# Side-chain swaps in a minibinder against a YbjN domain-containing protein

The target is a YbjN domain-containing protein from an Actinomycetales bacterium.

Target sequence: MLAQPVTPLTPSRLLTALGVLAPEVHSSPQGNHLIEIDGELVRIEHRPDRPFALTASTRWRRRLPVDHSSAVREFADESNRDLPPTRTSISVTDSGHLEVQVSLTHLVIGGVSDNQLAGWIGRGTNALLTQLGRLDRRFPEPAPLEDT

Starting binder: MSKIEKLKEKVEELEEEIDFGLFQDIAIEFAELFPLEAVKIFNRWQDAPFEKAKELVREFIKVMKKKIEEELKKQ

Structure prediction before any mutation:
């Protein structure tokens, strides 16, 4: 493998890398990008006022009632301590449900090569989806109804 | 309280119990204040395997604490 230049991350380089990973990329001028990977929506953020940080995040599809908050908080705390590189965070909606977000931030200080960028995005999105899988296994959906 | 003093408190919190969410917040703040030092440290984080993650965070804590203390002595 040839050595690649390490240069500042630019909007066009990020868009090119995301386009390889996903068929559609929905972008804003503020540096937010939305892609779909294996049926999950992933947000990729590279803000102009913080060009050294590249953040990927996704929201877990389930919204549990707030009475699960202790169990979900314990799970998030354990994974944040023991299961890098992701951060699992929780918020409560106005309707009394828990929203769970999984995120990770990569520092691109001094720039990033094209290979590093592709590797980070690929590994980063896989790590997010892995944590969504852990959430699904820890808090499984109820069995489908057969008769009620 | 200054940005450097607030960062010192966060690094001390991280040292008491490693948390990868808190580490990422600290790393961003440290890089904003000390970009050249951050380049020397955080290039390794980008490529680190999961099993080395806590070891690297502990190493970064030591380096960050040293840089923060040096900067506070200048004040």

Every structure and binding effect described here is a computational prediction, not a measurement.

## Helix 2 and the following loop

The first design, Gln24His + Ala31Gly + Phe34Leu, is predicted to bind much better than the start and becomes the incumbent. Gln24 hydrogen-bonds to the backbone of the target's Pro85 and Thr105, whereas His24 rests against its Arg87. Gly31 mostly gives up alanine's packing on target Phe52 and Ile109, and Leu34 grazes target Leu107, where phenylalanine has no lasting contact. The whole binder shifts, with its Asp19 replacing its Glu17 against target Arg81, so no single swap can take the credit.

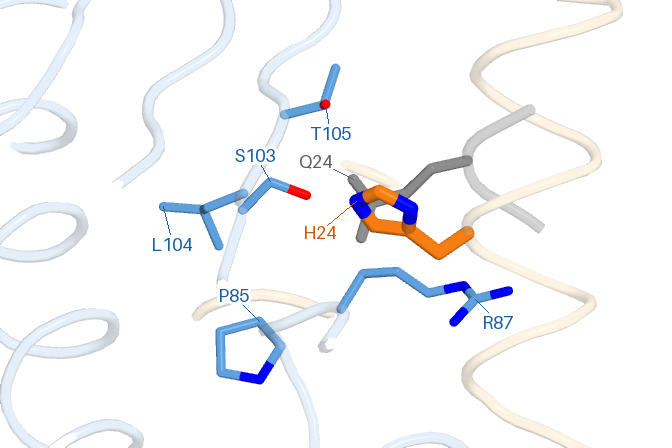
Gln24His near target Pro85, Arg87 and Thr105, with the old side chain gray, the new one orange and target residues blue. These views use one predicted model apiece and draw its polar contacts as dashes; the text goes by what most predictions agree on, which may be fewer bonds.

## Helix 3 and the surface around target Leu107

Asn43Asp + Asp47Pro + Ala53Leu is far less likely to bind, by the model, which cannot place it reliably. In the incumbent, Asn43 hydrogen-bonds to the target's His106 and Leu107 backbone, Asp47 forms a salt bridge with its Arg123, and Ala53 only brushes its Pro84. Aspartate lacks asparagine's donor group, and proline removes a charge and can disrupt a helix, so either could be responsible.

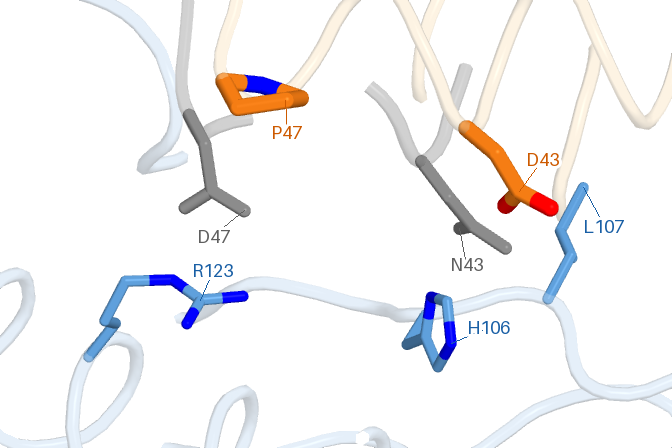
Asn43Asp and Asp47Pro with target His106, Leu107 and Arg123.

With Val39Leu, predicted affinity decreases sharply. Valine packs against the target's Leu107, and leucine reaches its Ile109 as well. The added contact does not explain the loss, though a longer side chain may keep helix 3 from seating well.

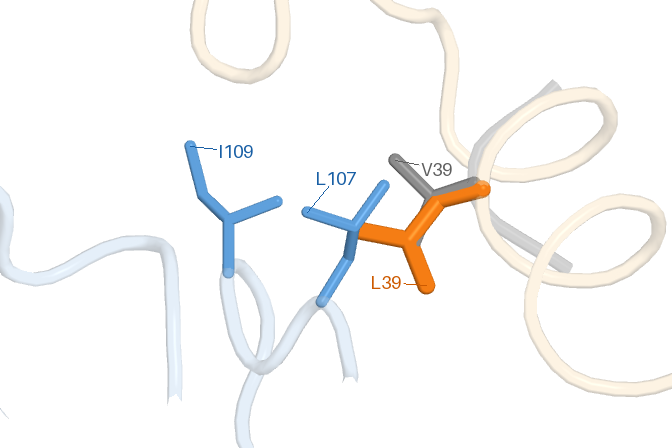
Val39Leu beside target Leu107 and Ile109.

Ala27Met is predicted to weaken binding greatly. On helix 2, alanine just skims the target's Phe52 and Leu107. Methionine presses on Leu107, and the binder's Leu36 meets target Ile109. I suspect this spot has little room for extra bulk.

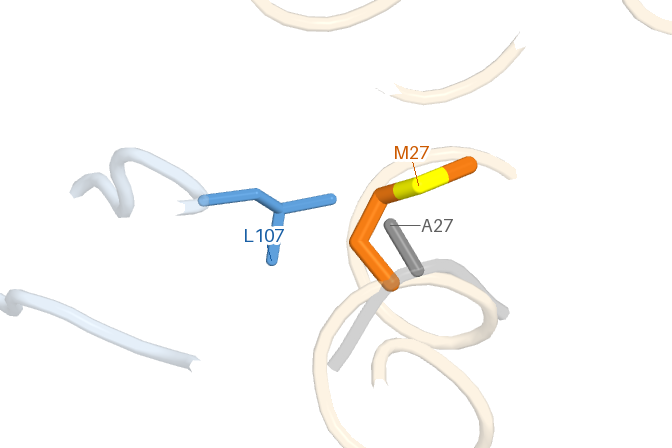
Ala27Met next to target Leu107.

Asp47Glu leaves predicted binding about the same, so the incumbent stays. Both acids lie against the target's Arg123 and form a salt bridge with it. The flexible arginine can presumably accommodate either length.

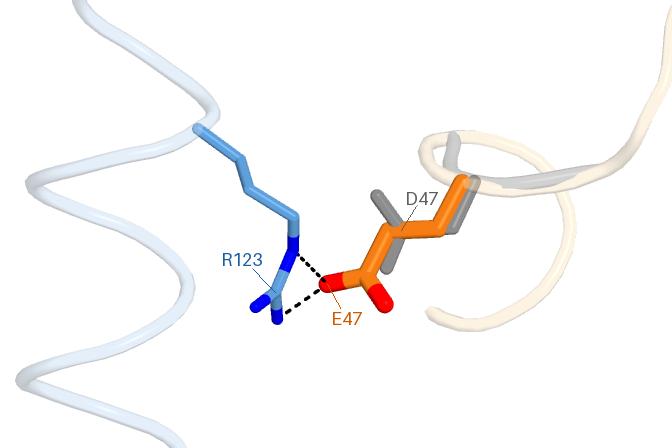
Asp47Glu facing target Arg123.

Phe42Gln + Gln46Met + Phe50Asp is predicted to bind worse. Gln42 still touches the target's Leu107, but puts a polar amide against a hydrophobic side chain. Met46 spreads over target Pro85 and Leu104 through His106, without glutamine's hydrogen bonds to the Thr105 backbone and Trp120. The binder's Asn43 also loses hold of His106, while position 50 makes only glancing contact either way. The missing hydrogen bonds are a plausible cause, though no swap is isolated.

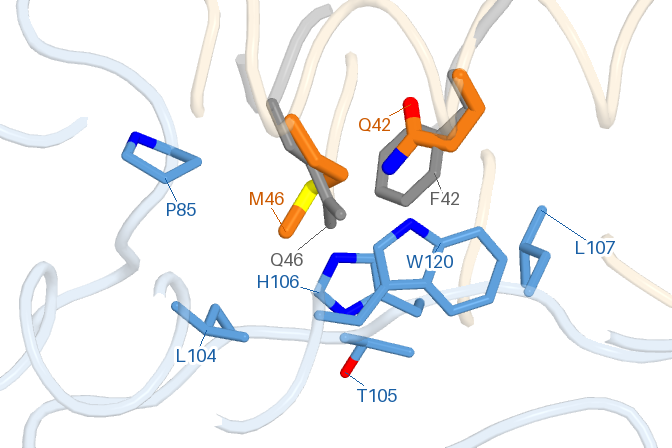
Gln46Met and Phe42Gln among target Pro85, Leu104 through Leu107, and Trp120.

For Asn43Gln, the model makes binding much less likely. Glutamine keeps the hydrogen bond to the target's Leu107 backbone, but loses the one to His106 and the packing on Leu107. The binder's Gln46 lets go of target Trp120 too. The amide is the same, so one extra methylene seems enough to misalign this network.

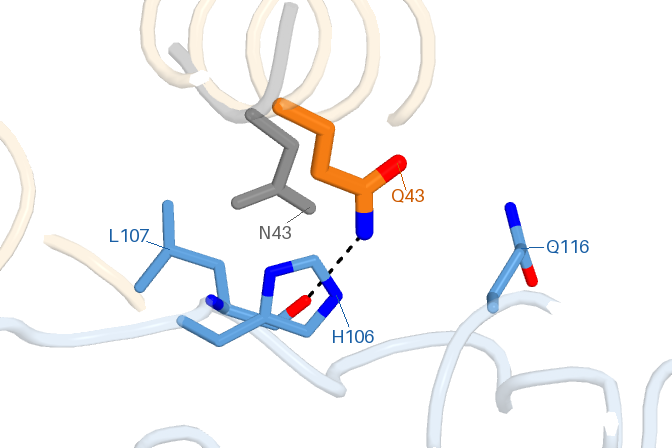
Asn43Gln with target His106, Leu107 and Gln116.

## The start of helix 2

Phe20Ile is predicted to diminish binding. Phenylalanine covers the target's Arg81, Asp82 and Pro84, and its backbone hydrogen-bonds to that of Arg81. Isoleucine touches only target Asn80, and the neighboring binder residues Asp19 and Gly21 lose their contacts with Arg81 and Asn80. A smaller, branched side chain probably cannot stand in for the broad ring, even with new packing elsewhere.

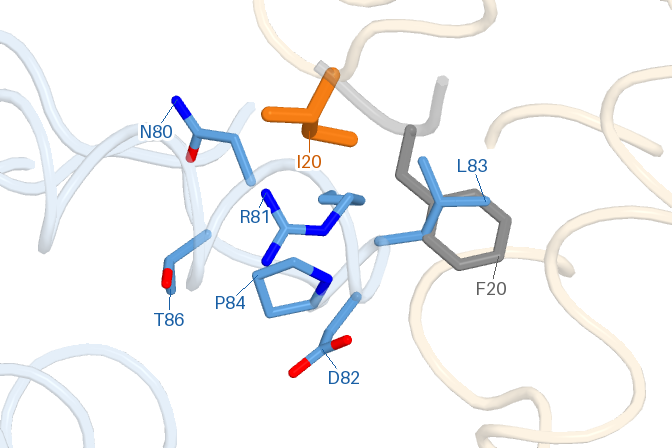
Phe20Ile along target Asn80 through Pro84, and Thr86.

## Contacts with target Arg50, Phe52 and Arg123

Glu32Ile + Val39Ala + Asp47Glu makes no real difference to predicted affinity and is not kept. The new residues have the same target partners as the old: Phe52, Leu107 and Arg123, respectively. Since Asp47Glu is neutral alone, the other two look tolerated, unless their effects cancel. Position 39 apparently accepts shrinking more readily than growing.

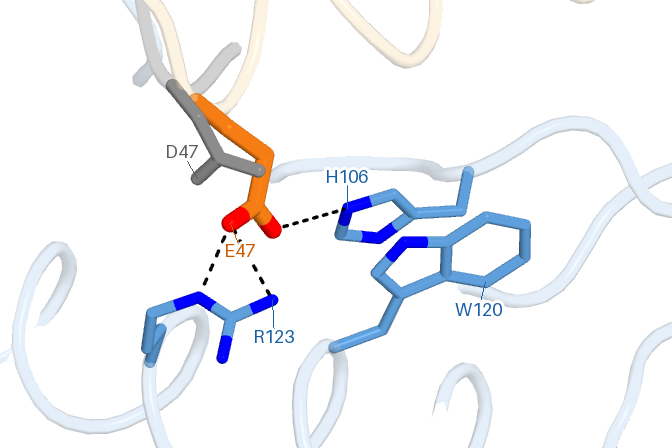
Asp47Glu with target His106, Trp120 and Arg123.

Ile28Glu is predicted to strengthen binding, and this design takes over as the incumbent. The backbone at position 28 still hydrogen-bonds to the target's Arg50, while the side chain goes from simply packing on target Thr105 to hydrogen-bonding with it. Giving that hydroxyl a polar partner is the likely benefit.

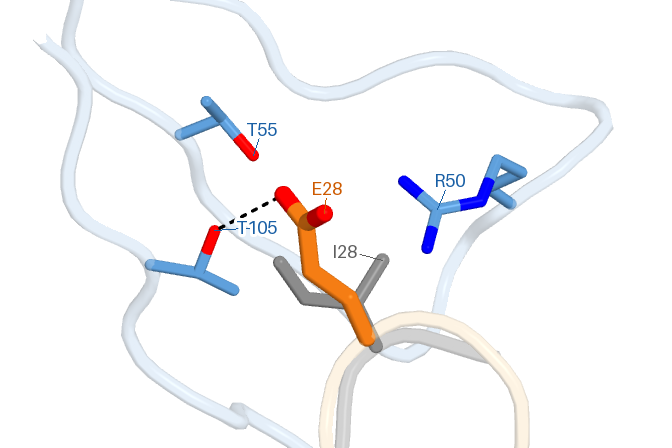
Ile28Glu near target Arg50, Thr55 and Thr105.

## Around target Arg87, Thr105 and His106

Predicted affinity decreases with His24Gln + Phe42Leu + Gln46His. Gln24 leaves the target's Arg87 for a hydrogen bond to its Thr86 backbone, and the binder's Asp25 stops packing on that arginine. Leu42 still meets target Leu107. His46 retains the bond to the target's Thr105 backbone, but not the one Gln46 makes to His106 in this incumbent, and binder Asn43 loses its His106 bond as well. Either weakened patch could account for the drop.

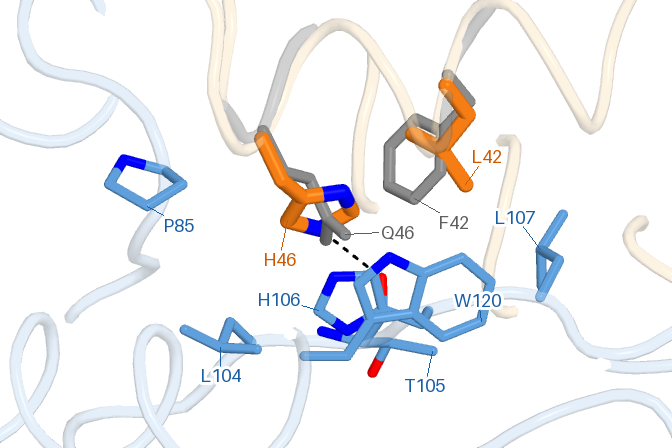
Gln46His and Phe42Leu by target Pro85, Leu104 through Leu107, and Trp120.

Asp19Glu + Glu28Trp + Leu34Val is also predicted to bind worse. Glu19 stays on the target's Arg81, and Val34 is as marginal a contact as leucine. Trp28 lies against target Arg50 and Thr105 but gives up glutamate's hydrogen bond to the threonine, which binder His24 now picks up. Binder Phe20 no longer packs on Arg81, and Gln46 loses its bond to target His106. The bulky indole may be unsettling its neighbors, but the other swaps could contribute.

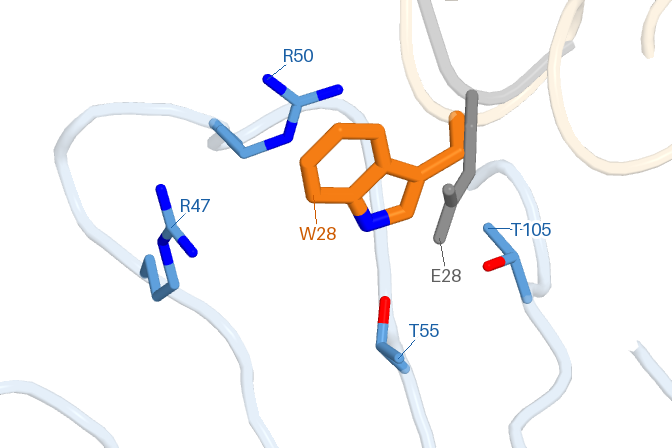
Glu28Trp with target Arg47, Arg50, Thr55 and Thr105.

By the model, Asp25Tyr + Glu32Asp + Gln46Tyr is less likely to bind. Tyr25 gives up aspartate's salt bridge and hardly reaches the target's Arg87, which pairs with binder Glu28 instead. Asp32 remains on target Phe52. Tyr46 keeps the bond to the target's Thr105 backbone and packs more widely, but lacks the His106 hydrogen bond. The added aromatic surface does not seem to repay the polar contacts it replaces.

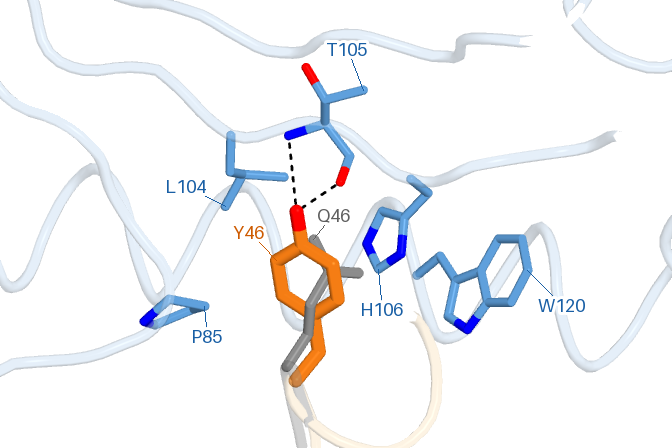
Gln46Tyr against target Pro85, Leu104 through His106, and Trp120.

## The rim of the target's Leu107 patch

Leu34Phe is predicted to diminish binding severely, and no trustworthy bound arrangement emerges. Leucine only grazes the target's Leu107, so contacts offer little explanation. The starting binder does dock with Phe34, which suggests that the ring conflicts with the shifted pose or the swaps kept since.

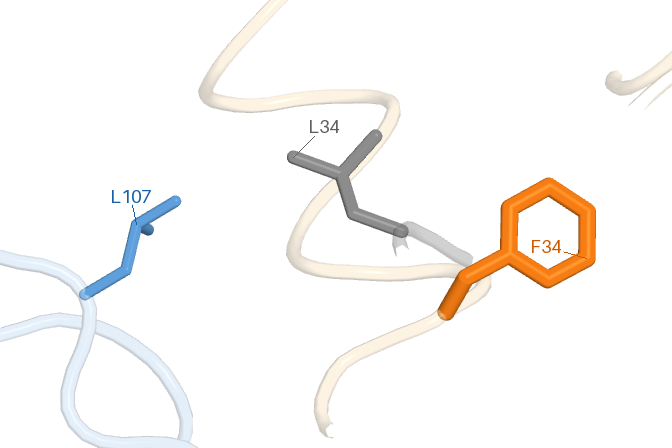
Leu34Phe near target Leu107, with the variant laid onto the earlier design's pose.

Lys3Arg + His24Gln + Ala27Asn is predicted to weaken binding. Position 3, on helix 1, makes no persistent target contact with either residue. Gln24 again trades the target's Arg87 for its Thr86 backbone, and Asn27 brings a larger, polar group against its Leu107. Those two swaps are the likelier culprits, but their shares cannot be separated.

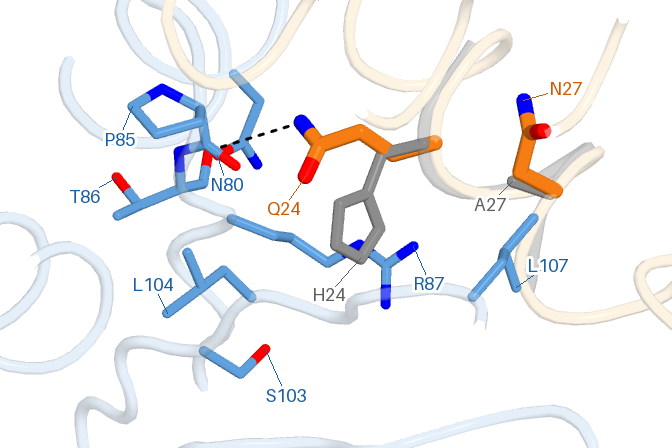
His24Gln and Ala27Asn with target Asn80, Pro85 through Arg87, Ser103, Leu104 and Leu107.

Ala27Val + Gln46His + Asp47Ile brings a large decrease in predicted affinity. Val27 packs on the target's Leu107, as methionine and asparagine do, consistent with crowding. His46 lacks the hydrogen bond to target His106, and Ile47 touches target Arg123 but cannot pair with its charge. A new salt bridge from binder Glu28 to target Arg50 does not make up for the combination.

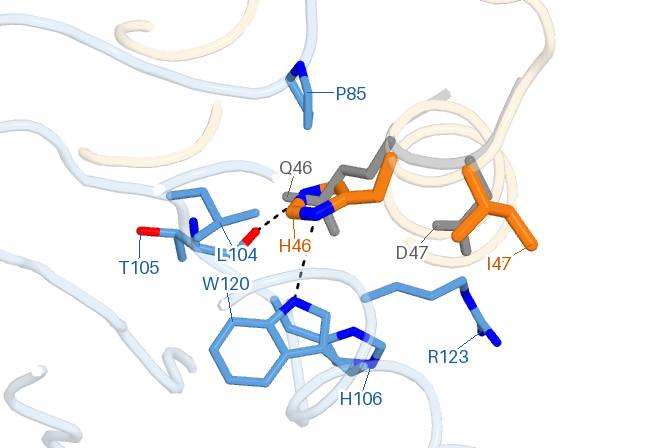
Gln46His and Asp47Ile near target Pro85, Leu104 through His106, Trp120 and Arg123.

## Target Arg81 through Pro84

Phe20Leu is predicted to bind worse than the incumbent. Leucine keeps phenylalanine's backbone hydrogen bond and its packing on the target's Arg81, Asp82 and Pro84, so the local contacts do not explain this. Farther off, binder Lys54 gains a salt bridge with Asp82, while Gln46 loses its bond to target His106. Together with the isoleucine result, this suggests the flat ring fits better than an aliphatic side chain.

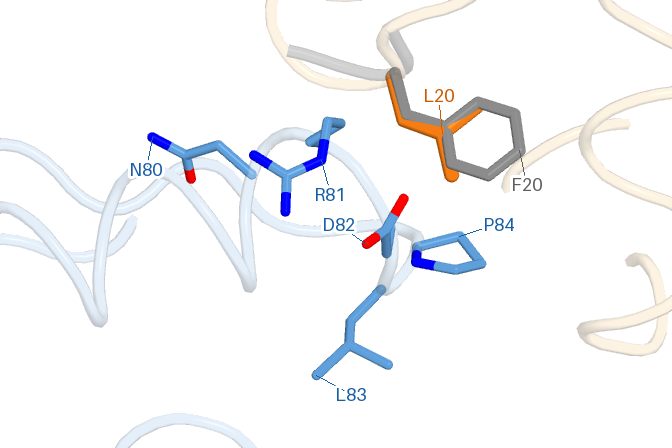
Phe20Leu along target Asn80 through Pro84.

## What this target wants from a binder

The best design overall carries Gln24His + Ile28Glu + Ala31Gly + Phe34Leu. It is predicted to bind much better than the start, with a confidently modelled interface.

Final binder: MSKIEKLKEKVEELEEEIDFGLFHDIAEEFGELLPLEAVKIFNRWQDAPFEKAKELVREFIKVMKKKIEEELKKQ

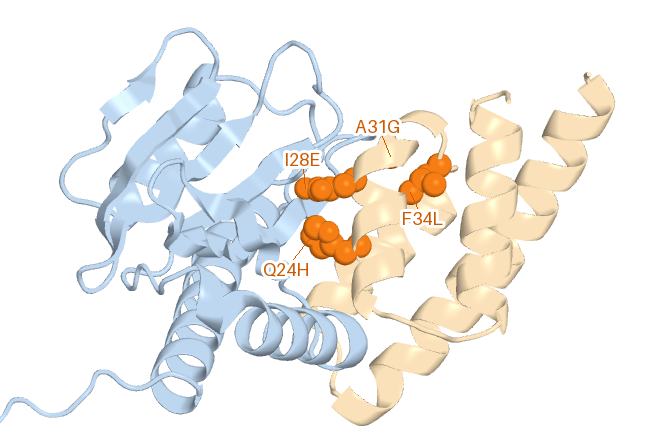
The final complex, with the target pale blue, the binder pale orange and side chains that differ from the start as orange spheres.

On binder helix 2, the predictions favor Phe20 over the target's Arg81 through Pro84, and Glu28 as a hydrogen-bond partner for its Thr105. They also lean toward His24 and Asp25 against target Arg87, though those are only changed in combinations.

On helix 3, they favor the short amide of Asn43 at the target's His106 and Leu107. Gln46 appears to suit the Thr105 backbone and His106, and either acid at position 47 serves for target Arg123. Binder Phe42 and Trp45 supply hydrophobic packing on Leu107 and on Pro84 and Pro85, respectively, though Trp45 is never varied.

Around target Leu107, the predictions favor restraint: alanine at binder position 27, nothing larger than valine at 39, and leucine rather than phenylalanine at 34. Avoid adding bulk there or trading the hydrogen bonds of helix 3 for broader packing, since more contact repeatedly comes with weaker predicted binding.